Interviewer: The target is a WXG100 family type VII secretion target from Nocardia: MADSIEVDVDALTKAADLPEEVSRKVRGVIDTLNGTLTGIENDSSNQPWGNDKSGKKFADGDKGYKATRKNMIEGGYSMADALHQFADGERTAADQFRASEGGSTEGLGG

The starting design is a 76-residue minibinder: SLREVLRSILLEVFRRNARILRRIVRPSKDGDPGREEQLRRIFRRLFRNPFRGAGFLPPEETEREVDAAVDYILSV

This is the structural model for those sequences.
């Protein structure tokens, strides 16, 4: 029965590749979405909600289109940041294990 | 909705990464007795930090998902 646990620190570093790649992809999708919606919103001749009182009420209220869009875009970037922090956390943990080789932490092989 | 899709992506990445981490964690007879608790603290922080500002799960659900992932990884 094992009394302790060890981790392959090089494999831990490589594990960061997955969340980093997903972070990059999410950010790209959100960049595209943000740019597309901004272009539509700035086209005053073709706004999907109209420029009358009803359209502005739809767009500008607390639960309107613009608030919902802002929340989604910010949520998307927060997700990308979260995934990047996850990847960075894995690299940091691997570095800590490597640096602690002479202490109570064991790194590569033995 | 977009929020639900993003939530699903995050959870899928969590699960895939937990599977990877489980394969690289090994039992050791010669290891430091405190190593499991050290790894538990590190992995708990690792999985919790992405949820801190995002709001994709309620706090109670976040803790359950974090604890489940850490327990899975360390149950080698």
């Amino acid at each position: 029965m094992a009394d302790s646990i060890e981790v392959d620190v090089d494999a831990l570093t490589k594990a960061a590749d997955l969340p980093e790649e997903v972070s990059r992809k999410v950010r790209g999708v959100i960049d595209t979405l943000n740019g597309t919606l901004t272009g539509i919103e700035n086209d005053s001749s073709n706004q999907p909600w109209g420029n009358d009182k009803s359209g502005k009420k739809f767009a500008d209220g607390d639960k309107g289109y613009k608030a919902t869009r802002k929340n989604m875009i910010e949520g998307g970037y927060s997700m990308a940041d979260a995934l990047h922090q996850f990847a960075d956390g894995e690299r940091t943990a691997a570095d800590q294990f490597r640096a602690s080789e002479g202490g109570s932490t064991e790194g590569l092989g033995g | 909705s977009l929020r639900e899709v993003l939530r699903s992506i995050l959870l899928e990445v969590f699960r895939r990464n937990a599977r990877i981490l489980r394969r690289i964690v090994r039992p050791s007879k010669d290891g430091d007795p405190g190593r499991e608790e050290q790894l538990r603290r590190i992995f708990r922080r690792l999985f919790r930090n992405p949820f801190r500002g995002a709001g994709f799960l309620p706090p109670e659900e976040t803790e359950r998902e974090v604890d489940a992932a850490v327990d899975y990884i360390l149950s080698v």

Where do they meet?

Designer: The binder's first two helices cover a largely hydrophobic helical surface, including target M79, L83, F86 and F97. A short binder strand pairs with the target strand around E6. Every structure and binding outcome here comes from prediction, not measurement.

Interviewer: The first trial changes the binder from N to F at position 17. What happens?

Designer: N17, in the first helix, rests against target F86. The variant ranks worse and has no reliable predicted pose. An aromatic ring may be too bulky here.

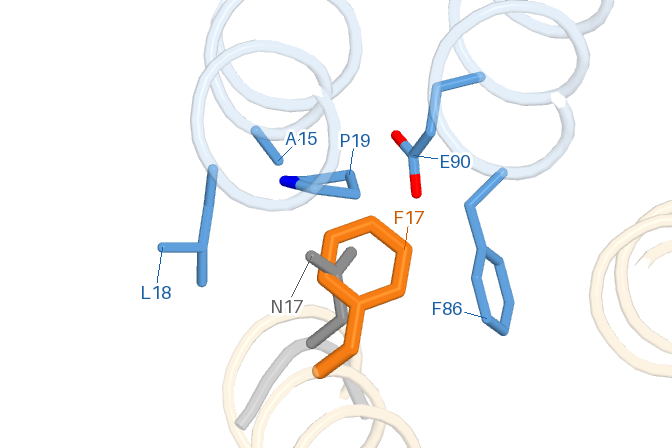
N to F at position 17, with the old side chain gray, the new one orange, and target residues including P19, F86 and E90 blue. These views use one predicted model apiece and draw its polar contacts as dashes; the discussion ignores those that don't recur across predictions.

Interviewer: What about L to P at position 6 with R to Y at position 35?

Designer: L6 in the first helix contacts target G75 and M79, while R35 in the second grazes target S4, I5, E6 and F97. The pair is predicted to be neutral. P6 keeps the same partners, although proline usually strains helices, and Y35 meets target I5. Only improvements enter the parent sequence, our running best, so neither is kept.

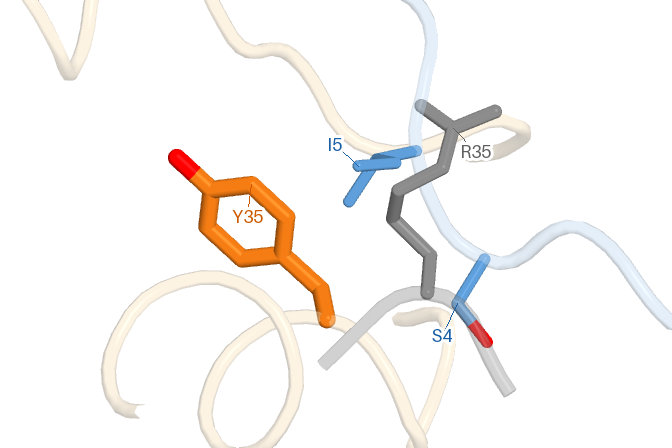
R to Y at position 35 near target S4 and I5, with the old binder laid onto the new pose.

Interviewer: And I to K at position 42?

Designer: I42, in the second helix, lies against target F97. The ranking hardly moves. Lysine retains that contact and hydrogen-bonds to target Q96, so its hydrocarbon stem may stand in for isoleucine.

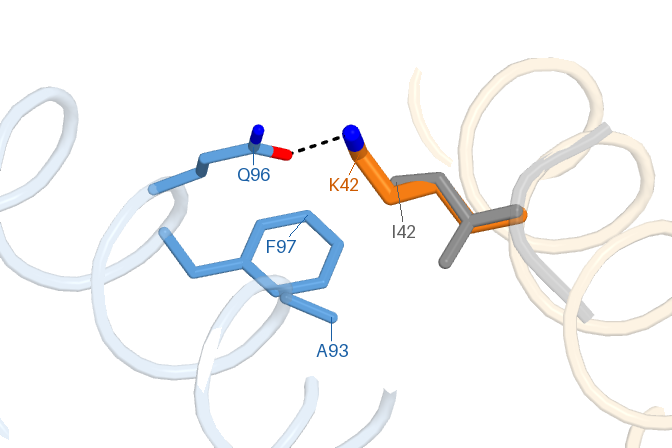
I to K at position 42, with target A93, Q96 and F97.

Interviewer: How does R to M at position 26 fare?

Designer: R26, on the binder strand, pairs with target E6 through the backbone. The change is predicted to be tolerated, probably because methionine makes the same main-chain hydrogen bond.

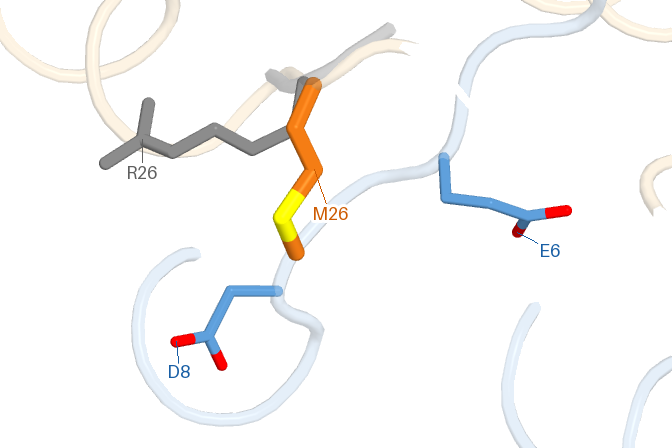
R to M at position 26, with target E6 and D8.

Interviewer: What of Q to N at position 38?

Designer: Q38, in the second helix, only brushes target F97. Asparagine comes out behind in the prediction, with no dependable pose. So faint an original contact does not explain the loss.

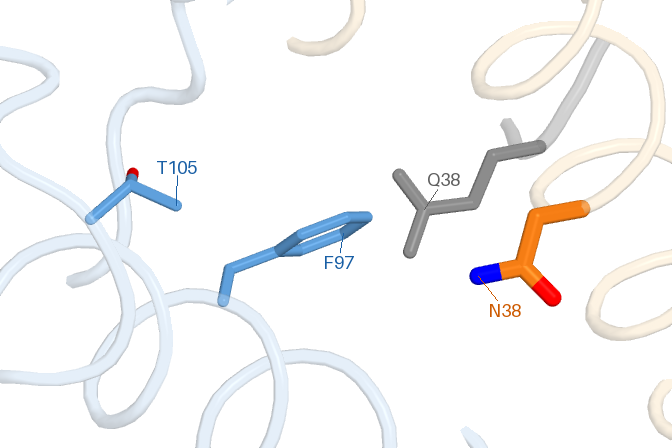
Q to N at position 38, with target F97 and T105.

Interviewer: And I to L at position 20?

Designer: I20, in the first helix, just reaches target A15. The variant ranks about level. Leucine makes no lasting target contact, and there was perhaps little to lose.

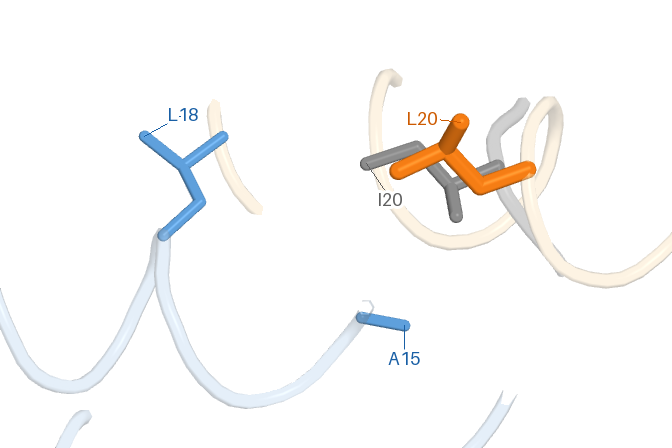
I to L at position 20, with target A15 and L18.

Interviewer: What does E to R at position 36 do?

Designer: E36, in the second helix, leans on target I5. The change is predicted to be beneficial and enters the parent sequence. Arginine keeps that contact, and binder R35 joins it. A positive charge may better suit the target's acidic N-terminal stretch, though no new salt bridge appears.

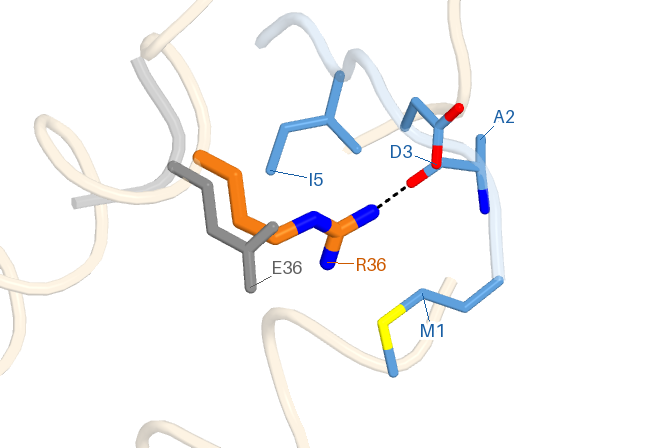
E to R at position 36, with target M1, A2, D3 and I5.

Interviewer: How about Q to M at position 38?

Designer: Q38 still skims target F97. This variant is predicted to bind worse, even though methionine settles against that ring and binder L74 contacts target I5. Added contact is no guarantee of improvement, and the cause of the drop is unclear.

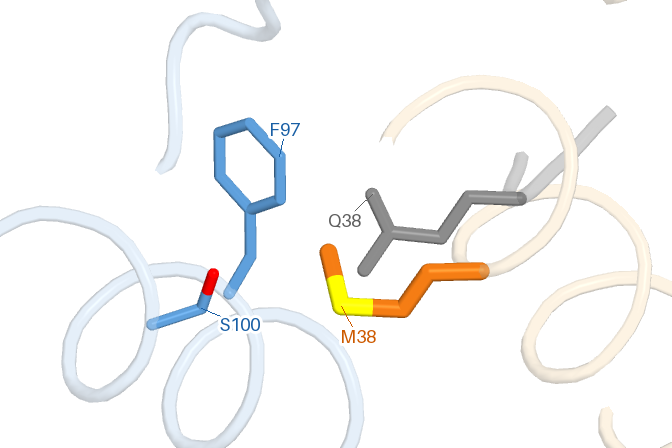
Q to M at position 38, with target F97 and S100.

Interviewer: And I to V at position 24?

Designer: I24 ends the first helix, touching target V7, A11 and L12 and sharing a backbone hydrogen bond with target D8. Valine ranks better and is kept. It preserves all of these except V7, which binder L39 now reaches. The smaller side chain may let the surfaces fit more closely.

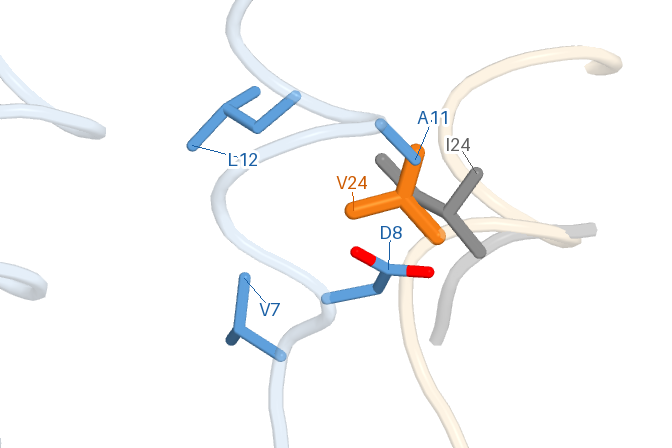
I to V at position 24, with target V7, D8, A11 and L12.

Interviewer: What follows from F to I at position 56?

Designer: F56, in a loop, covers target S78 and M79. The change is predicted to be neutral. Isoleucine holds only M79, which binder I9 now touches too, possibly compensating for the missing ring.

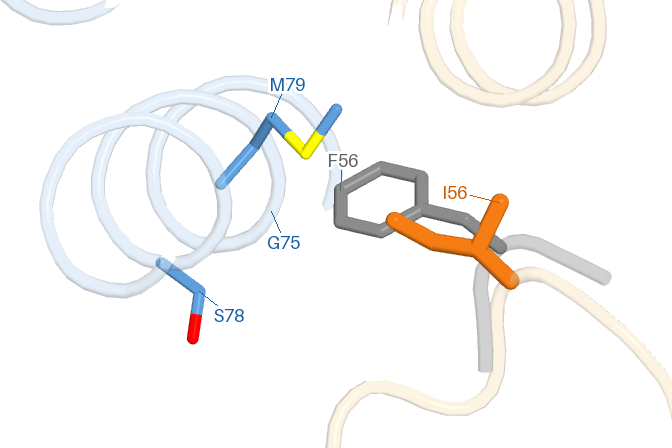
F to I at position 56, with target G75, S78 and M79.

Interviewer: And N to Y at position 17?

Designer: In this parent sequence, N17 contacts target F86 and hydrogen-bonds to target E90. Tyrosine is predicted to be severely damaging, and the binder cannot be placed with confidence. As with phenylalanine, a large ring probably does not fit where the small amide does.

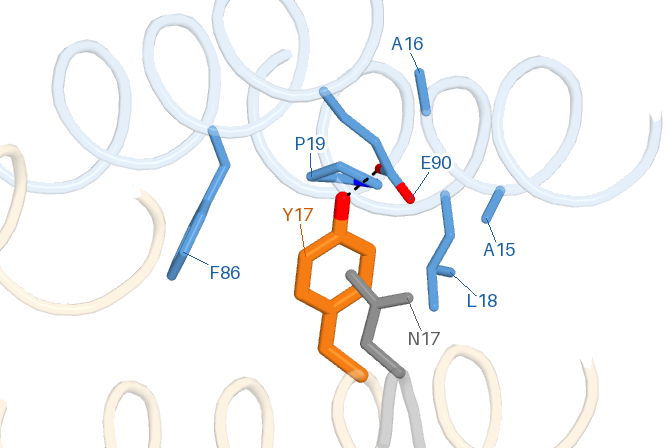
N to Y at position 17, with target residues including A15, P19, F86 and E90.

Interviewer: What about P to A at position 50?

Designer: P50, in the second helix, sits against target A82 and F86. Alanine comes out ahead in the prediction and is carried forward. It keeps only F86, while contacts shift along the first helix: binder I9, V13 and F14 pick up target M79, L18 and L83 respectively, and N17 loses its bond to target E90. Removing proline may relax the second helix.

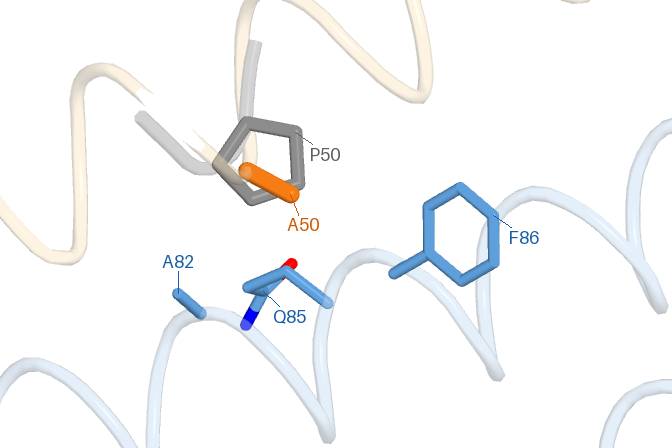
P to A at position 50, with target A82, Q85 and F86.

Interviewer: How does L to F at position 21 do alongside R to Q at position 26?

Designer: L21, in the first helix, lightly contacts target L12, A15 and E90. R26 now has a salt bridge to target E6 besides its backbone bond. The pair ranks far worse. F21 presses against target L12, F86 and E90, and Q26 keeps only the backbone bond. Crowding or the lost charge could be responsible, and this trial cannot separate them.

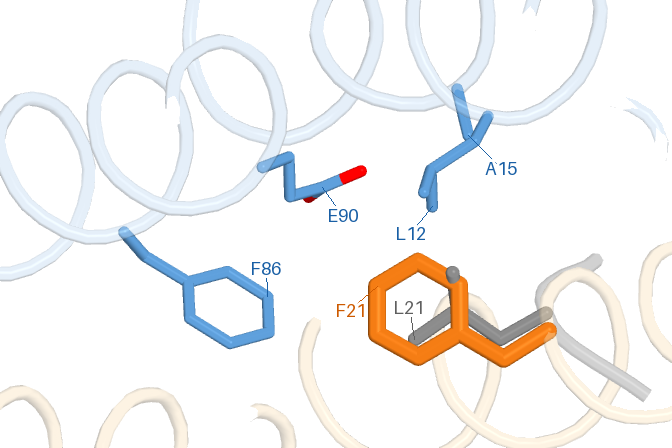
L to F at position 21, with target L12, A15, F86 and E90.

Interviewer: And D to H at position 32?

Designer: D32, in a loop, makes glancing contact with target S4 and I5. The prediction is essentially unchanged. Histidine forms a backbone hydrogen bond with target I5, while binder R26 loses its salt bridge, so gains and losses may cancel.

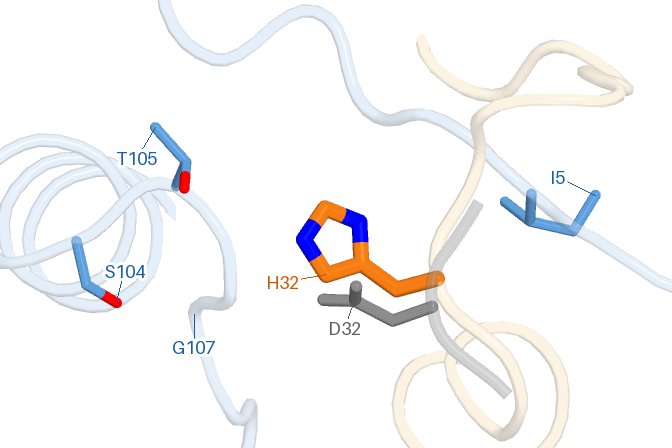
D to H at position 32, with target I5, S104, T105 and G107.

Interviewer: What of L to I at position 21 with Q to V at position 38?

Designer: L21 grazes target L12, A15 and E90, and Q38 by now rests on target F97. The variant is predicted to bind much worse. I21 contacts target L12, but V38 has no stable partner. Both new side chains branch near the backbone, which may disfavor their helices, though neither can be blamed individually.

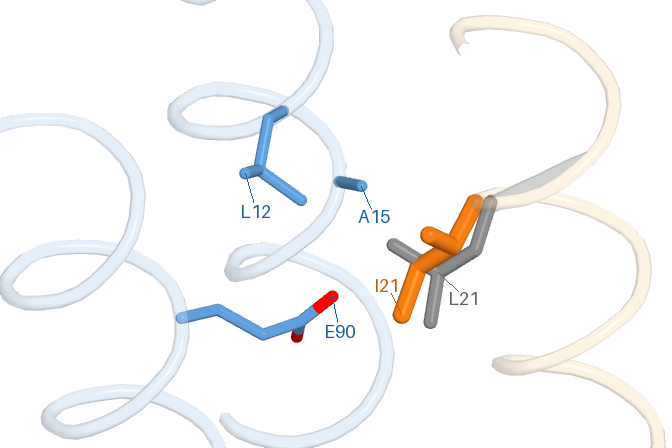
L to I at position 21, with target L12, A15 and E90.

Interviewer: And R to E at position 16?

Designer: R16, in the first helix, hardly reaches target L18. The charge reversal is predicted to be neutral. Glutamate lies against that leucine, suggesting that charge matters little here.

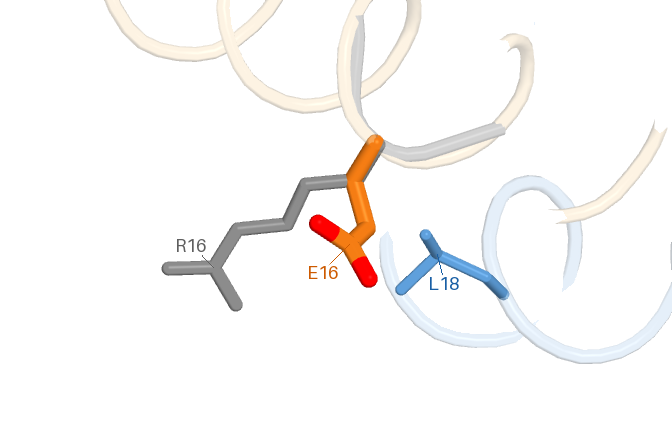
R to E at position 16, with target L18.

Interviewer: What about F to M at position 14 with D to H at position 32?

Designer: F14, in the first helix, contacts target L83 and F86, while D32 brushes target S4 and I5. The pair is predicted to be advantageous, and both are kept. M14 retains F86, and H32 has no persistent contact. Binder I20 and F56 gain target L18 and G75 respectively, although binder L10 and V13 lose some contacts. Since histidine alone was neutral, flexible methionine probably helps, by itself or in combination.

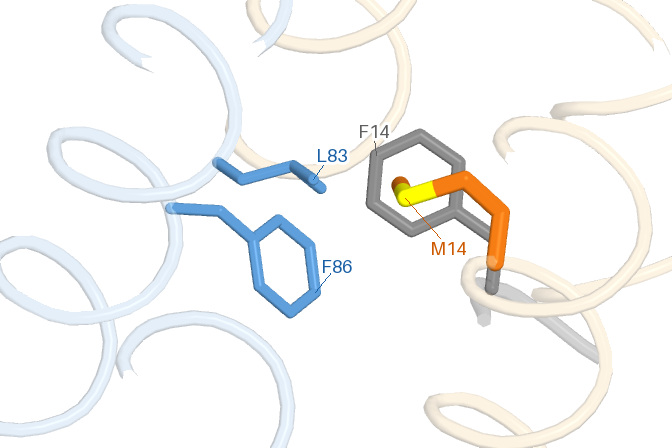
F to M at position 14, with target L83 and F86.

Interviewer: Which design ranks best overall?

Designer: The one from that trial: SLREVLRSILLEVMRRNARILRRVVRPSKDGHPGRREQLRRIFRRLFRNAFRGAGFLPPEETEREVDAAVDYILSV

It carries M14, V24, H32, R36 and A50, has a confidently predicted interface, and ranks far better than the start.

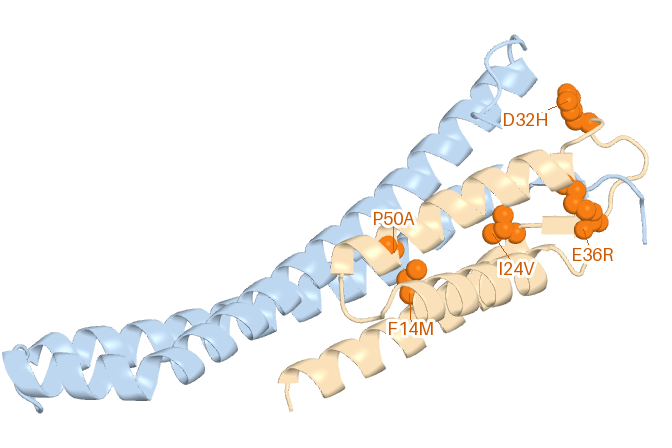
The final complex, with the target pale blue, the binder pale orange, and side chains that differ from the start as orange spheres.

Interviewer: So what does this target want from a binder?

Designer: The predictions favor hydrophobic coverage of its helices and backbone pairing along its strand. Binder M14, L46, F47 and A50 surround target F86. Binder L6, I9, L10 and F56 cover target M79, while binder L39 and I42 meet target F97. Binder positions 24, 26 and 28 hydrogen-bond through the backbone to target D8, E6 and S4.

Within that frame, they favor compact valine at 24, alanine over proline at 50, arginine over glutamate at 36, and methionine at 14, at least alongside histidine at 32. Positions 16, 20, 42 and 56 accept the substitutions tried.

They also favor keeping asparagine at 17, glutamine at 38 and, on the weaker evidence of paired changes, leucine at 21. The clearest things to avoid are aromatic rings at 17 and either a shorter amide or methionine at 38.